User: The target is a DUF2190 family protein from Streptomyces.

Target sequence: MKVAIVTANGSDSAAGTEATGGSYVRKTLTVGAAASGATSNSADLVWTGMPAGTFVGTEIWDSAGTPVRLWYGPLAASRTLLAGDELKITAGALTFALS

Starting binder: SNAGLSPAEAAELAALRRAYKKELTDRLFMNMRELQDFEGEDEARLARMLKRQILLLRHILDGPYDSIEEFRRDVEEFYRMSDDFMREARKALQ

Predicted structure:
Amino acid sequence: MKVAIVTANGSDSAAGTEATGGSYVRKTLTVGAAASGATSNSADLVWTGMPAGTFVGTEIWDSAGTPVRLWYGPLAASRTLLAGDELKITAGALTFALS
Amino acid sequence: SNAGLSPAEAAELAALRRAYKKELTDRLFMNMRELQDFEGEDEARLARMLKRQILLLRHILDGPYDSIEEFRRDVEEFYRMSDDFMREARKALQ
Repeated sequence: MKVAIVTANGSDSAAGTEATGGSYVRKTLTVGAAASGATSNSADLVWTGMPAGTFVGTEIWDSAGTPVRLWYGPLAASRTLLAGDELKITAGALTFALS
Repeated sequence: SNAGLSPAEAAELAALRRAYKKELTDRLFMNMRELQDFEGEDEARLARMLKRQILLLRHILDGPYDSIEEFRRDVEEFYRMSDDFMREARKALQ
């Protein structure tokens, strides 16, 4: 699985608008054991050399040649970056839960 | 919901989702955890089986339905897919 960063969130029927430019690429996701109906990223997710923009959400995509979106959701807080800035989601900060 | 359910049917669907929420949410995140172990070139079949379960569980837990019968069929389908996965994974370990 990989994490994509979006500048606009999608919906159940359509993917959001993924970040483009700079050194941005999707990053490998690892998750911990599910506990109490939740899990989270088990390792830091670090993007260096981000494009300028405001980043509002994440999407989880499989690692296949034609990937499928498995999850989407807003970031806890949007991030406005200048070109070349780093975006870091520390371990445990990207949570997966259903309300 | 905009799935074409009456208010009474929408309330019934919400109640059924609450009843399944804990077990199926735990299963969803277990499948995500297991998928990271099988997303190699050697076990593409098992990875596809897990991905199908994840997508079905997302739909059961949060997706629209046009009837309670469609919801119940999807829950049954998930348990069949889970049993099929366990059987195939057991063969791969032997």

Model: All structures and binding outcomes here are computed predictions, not experimental measurements.

User: What does F29V do to the binder?

Model: F29, in helix 1, lies against target G37, A38, T39, W71, F96 and A97. With valine, predicted binding is about the same, so the starting design remains the current lead. V29 reaches only target A34 and T39, but binder L28 now meets target W71, which may compensate for the missing ring.

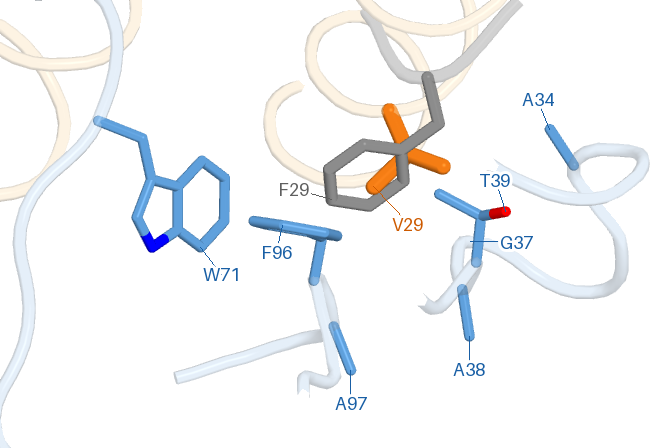
F29V with target A34, T39, W71 and F96, showing the old side chain in gray, the new in orange and target residues in blue. Throughout, dashed lines are the polar contacts of just the one model drawn; the text follows the consensus of the predictions, so the two can differ.

User: What about F29L?

Model: This replaces the same ring, which spans target G37 to T39, W71, F96 and A97. Predicted binding again holds steady, and F29 stays. Leucine keeps target A38, T39, W71 and F96 and adds A34, while binder K21, T25 and L61 lose some packing. In this background, a hydrophobic side chain seems sufficient without being aromatic.

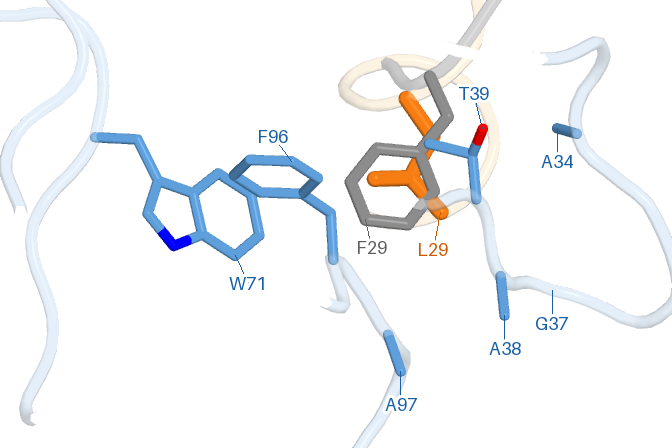
F29L among target A34, A38, T39, W71 and F96.

User: How does E39D fare?

Model: E39, in a binder loop, rests on target M1 and hydrogen-bonds to M1 and S63. The mutation is computed to be neutral and is not kept. The shorter aspartate retains a bond to target S63 but loses M1, while binder R33 gains target G32. Glutamate's extra reach appears dispensable.

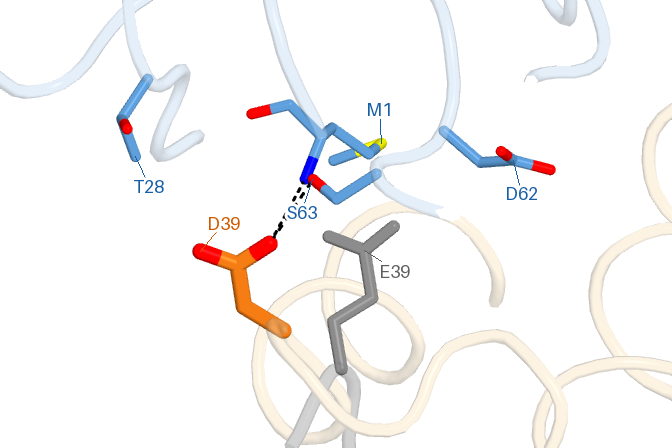
E39D near target M1, D62 and S63.

User: What happens with L28F?

Model: L28, in helix 1, only grazes target W71 and L98. Predicted binding is much stronger with phenylalanine, and this variant becomes the current lead. F28 packs against target W71, and the pose shifts: binder K22 meets target S36 and binder D26 meets target A34 and A35, though binder E39 loses hydrogen bonds. The larger ring probably fills space beside the tryptophan and seats the helix better along the target loop.

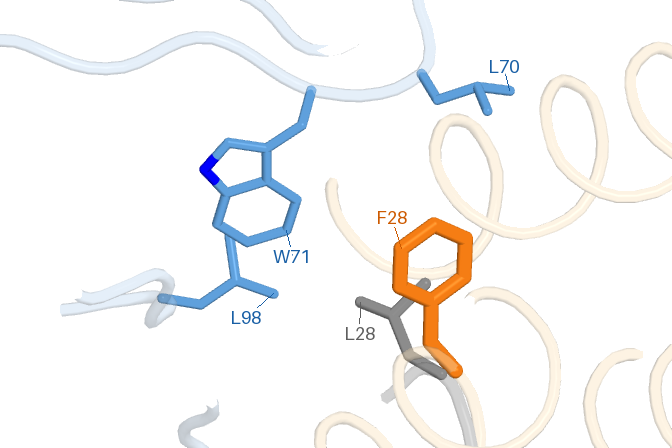
L28F beside target L70, W71 and L98.

User: And K22R?

Model: K22, in helix 1, touches target S36. Arginine leaves predicted binding essentially unchanged, so lysine stays. R22 touches the same serine, and its larger charged group apparently finds no additional partner.

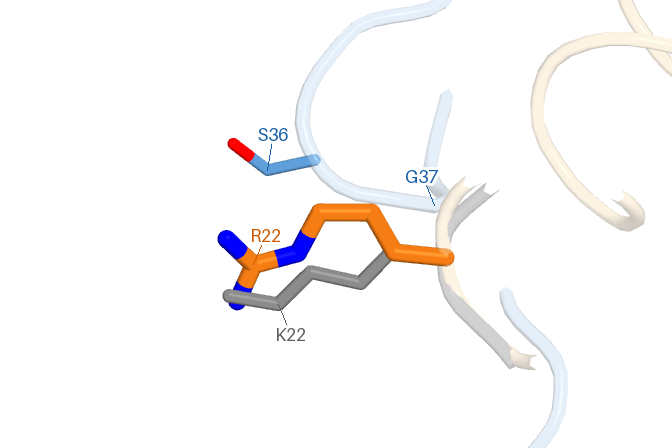
K22R next to target S36 and G37.

User: What if I54M and R80Q are made together?

Model: In the current lead, I54 in helix 2 contacts target W71 and L98, while R80 in helix 3 has no consistent target contact. The pair is predicted to boost binding, and both mutations carry forward. M54 settles against target L70, Q80 stays off the interface, and binder R58 gains target D12. Binder K51 loses a backbone hydrogen bond to target R69, but also escapes that residue's like charge. Methionine's flexibility and reduced repulsion may help, although neither mutation can be credited alone.

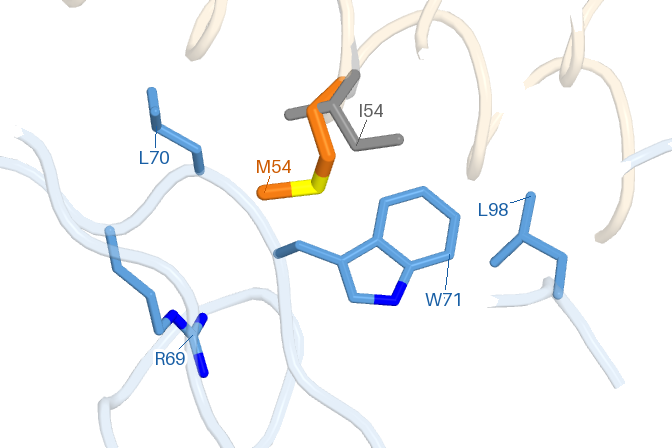
I54M with target R69, L70, W71 and L98.

User: Does A47V make a difference?

Model: A47, in helix 2, sits against target D62. Predicted binding is comparable with valine, which is not adopted. V47 adds target V68, but the changes elsewhere are mixed: binder M32 gains packing while binder F28 loses target W71. The gains and losses may cancel.

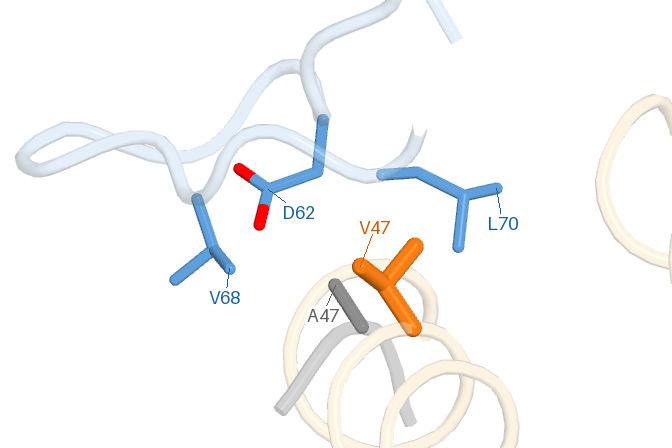
A47V near target D62, V68 and L70.

User: What does M54H do?

Model: Binder M54 leans on target L70. Histidine is predicted to diminish binding, so methionine remains. H54 hydrogen-bonds to the backbone of target L70 and touches W71, but binder K21 and D26 each lose a hydrogen bond. A rigid, polar ring probably suits this hydrophobic patch less well than a flexible, nonpolar chain.

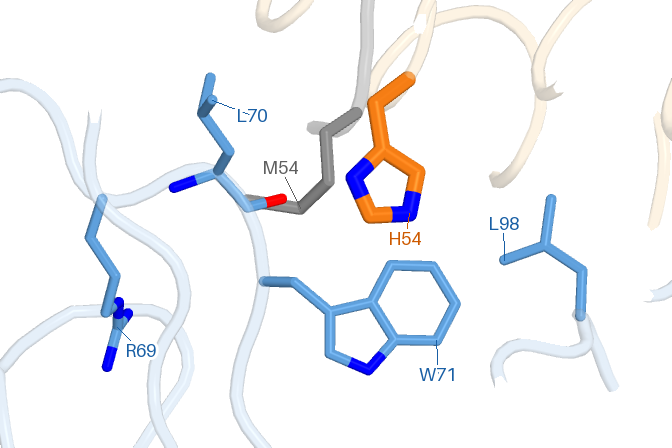
M54H alongside target R69, L70, W71 and L98.

User: How about A44S?

Model: A44, in helix 2, makes only glancing contact with target A64. Serine is computed to be favorable and joins the current lead. S44 is just as marginal at the interface, and the only new contact is between binder Q36 and target M1. The contacts do not clearly explain this gain.

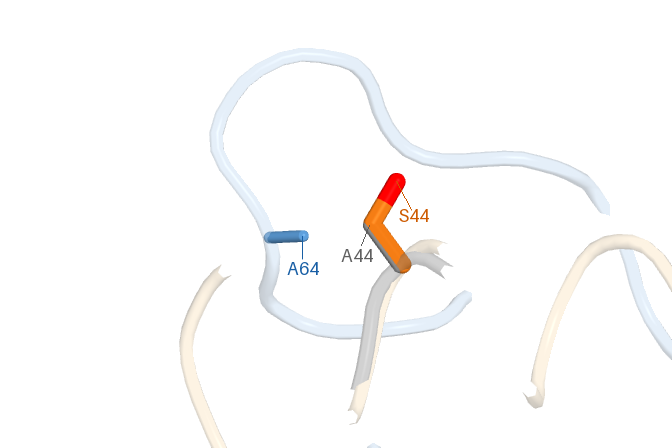
A44S beside target A64.

User: What is the effect of T25P?

Model: T25, in helix 1, lies against target G37. Predicted binding is weaker with proline, and threonine is retained. P25 still meets that glycine, but binder K21 loses its hold on target L98 and S99, and binder F29 loses target A34. Proline cannot donate a backbone hydrogen bond, so it likely distorts the helix that positions these neighbors.

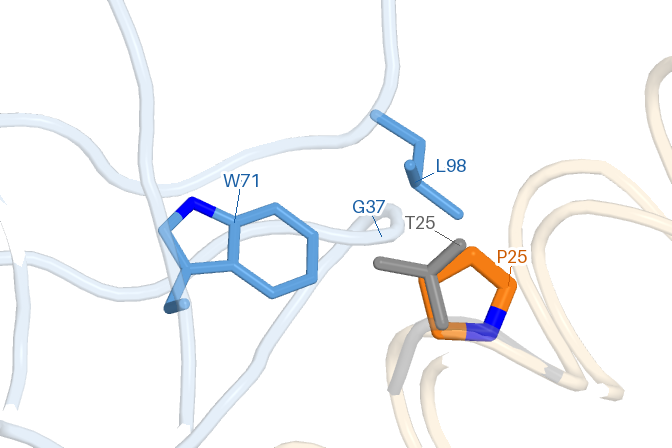
T25P with target G37, W71 and L98.

User: What does K22R do in the current lead?

Model: Binder K22 now touches both target S36 and G37. Once more, predicted binding hardly moves, and lysine stays. R22 contacts only the serine, and binder F29 loses target A34. Either long, positive side chain seems acceptable here.

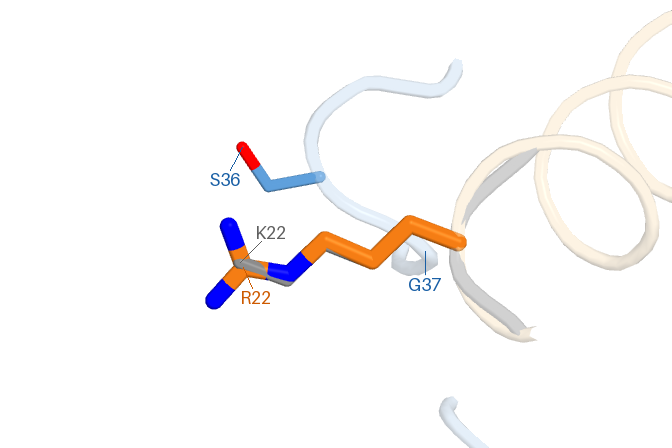
K22R beside target S36 and G37.

User: And Q36A?

Model: Q36, in helix 1, contacts target M1 and T30 and hydrogen-bonds to the backbone of target V31. Alanine is computed to be highly unfavorable and is dropped. A36 merely brushes target M1 and L29, and binder K21 and K22 lose contacts farther along the helix. Glutamine's length and amide group probably anchor this end of the helix in a way a methyl group cannot.

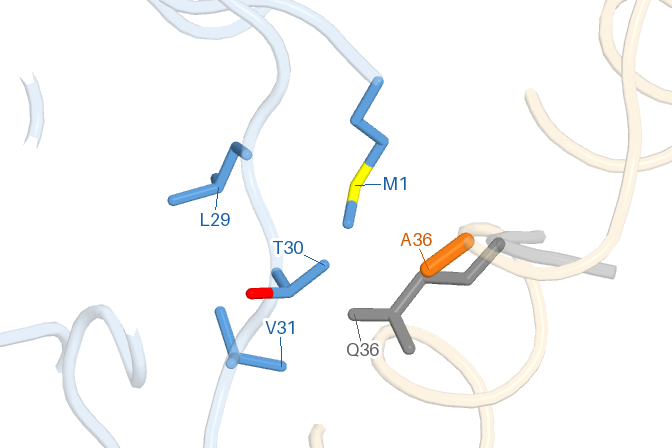
Q36A among target M1, L29, T30 and V31.

User: What comes of M32L?

Model: M32, in helix 1, nestles against target M1, V31 and I60. With leucine, predicted binding is stronger, making this variant the current lead. L32 keeps target M1 and I60 and trades V31 for L70, although binder L35, Q36 and L50 each lose some packing. A branched, less flexible side chain may cost less to fix in place on this hydrophobic surface.

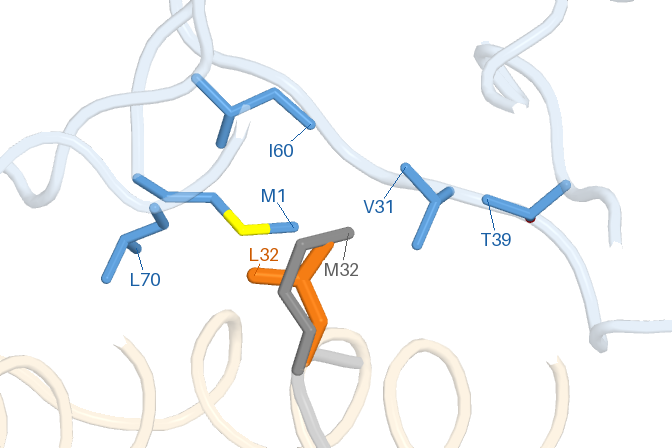
M32L with target M1, V31, I60 and L70.

User: How does the combination of K21Y and L55H fare?

Model: K21, in helix 1, touches target L98 and hydrogen-bonds to the backbone of target S99. L55, in helix 2, rests on target D12. Together the mutations are predicted to diminish binding greatly, and neither is kept. Y21 moves to target G37, H55 has no lasting target contact, and binder K22 and D26 lose packing on the target loop, despite new contacts elsewhere with target L98. Losing lysine's bond to the end of the target chain may matter, but the two effects cannot be separated.

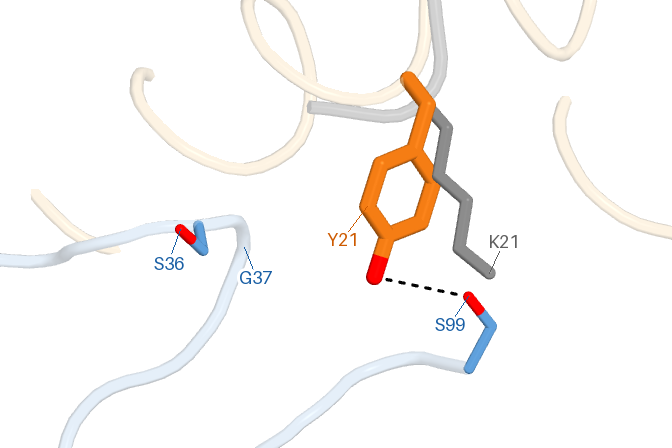
K21Y near target S36, G37 and S99, with the old binder laid onto the new pose.

User: What about L32V with K51E?

Model: Binder L32 contacts target M1, I60 and L70, and K51 in helix 2 contacts target V68. The pair is computed to be neutral, so the current lead stands. V32 keeps only target M1, E51 still touches target V68, and binder R58 gains target W71. Both mutations may be tolerated, or one may offset the other.

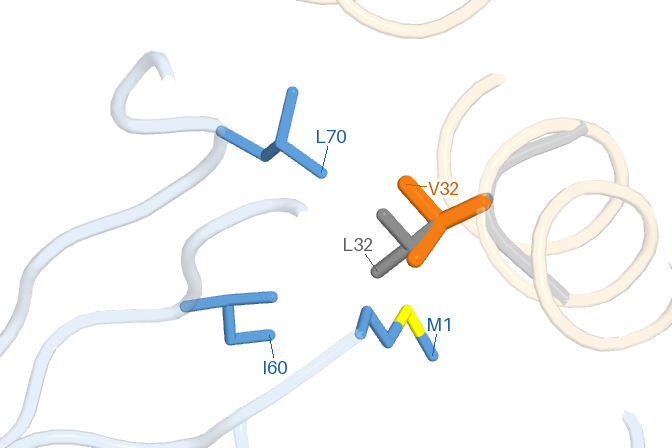
L32V beside target M1, I60 and L70.

User: What does L57F do?

Model: L57, in helix 2, packs against target W71 and L98. Phenylalanine makes predicted binding weaker, so leucine stays. F57 touches the same residues, but binder M54 loses target W71 and binder F29 loses target G37 and A97. The ring probably crowds an area that is already filled.

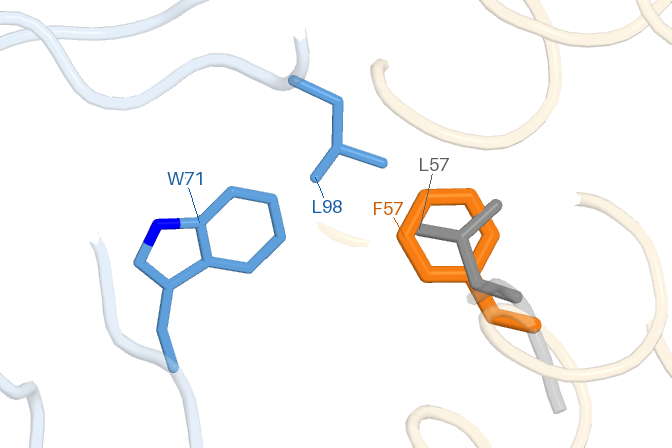
L57F next to target W71 and L98.

User: And L35I?

Model: L35, in helix 1, only skims target D62 and L70. Predicted binding is far weaker with isoleucine, which is not carried forward. I35 gains target M1 and binder L50 gains target L70, while binder K22 loses target G37 and binder L57 loses target W71. Branching close to the backbone may disturb how the helices fit together, but the contacts do not explain so large a drop.

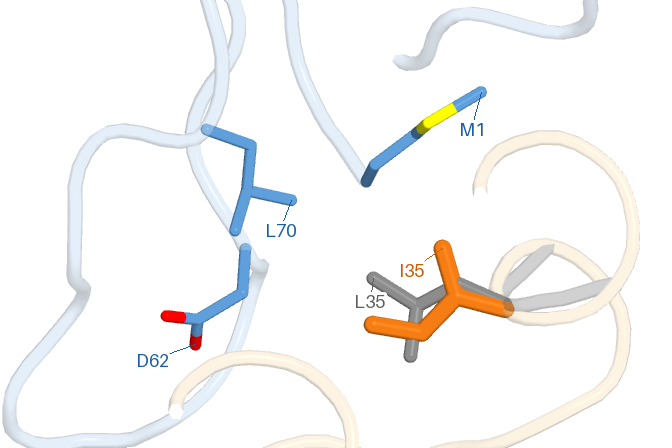
L35I near target M1, D62 and L70.

User: Which design is best overall?

Model: It carries L28F, M32L, A44S, I54M and R80Q. Its predicted binding is much stronger than the starting binder's, and its interface is modelled with confidence.

Final sequence: SNAGLSPAEAAELAALRRAYKKELTDRFFMNLRELQDFEGEDESRLARMLKRQMLLLRHILDGPYDSIEEFRRDVEEFYQMSDDFMREARKALQ

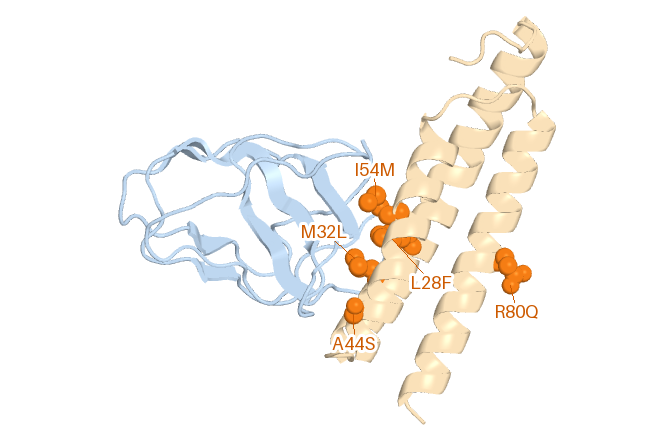
The whole final complex, with the target in pale blue, the binder in pale orange and side chains that differ from the start as orange spheres.

User: What does this target want from a binder?

Model: The predictions favor two helices covering the hydrophobic surface formed by target M1, I60, L70, W71, F96 and L98. On the binder, they favor phenylalanine at 28 against the target's tryptophan, leucine over methionine at 32, methionine over histidine at 54, and leucine at 57. Binder F29 makes broad contact, although smaller hydrophobic residues are tolerated there in the starting design.

Around that core, the modelled binder uses polar side chains to grip the target's backbone. Binder Q36 bonds to target V31 and is the best-supported anchor. Binder K21 bonds to target S99, binder D26 to target A35 through G37, and binder R33 to target V31, while binder R58 forms a salt bridge with target D12, though none of these is tested alone. Serine is favored at binder position 44 for unclear reasons.

The predictions argue against proline at binder position 25, isoleucine at 35, alanine at 36, a polar ring at 54, a bulky ring at 57, and K21Y combined with L55H. Added bulk appears most useful where the target's tryptophan is loosely covered, and a new contact can be a poor trade if existing ones are lost.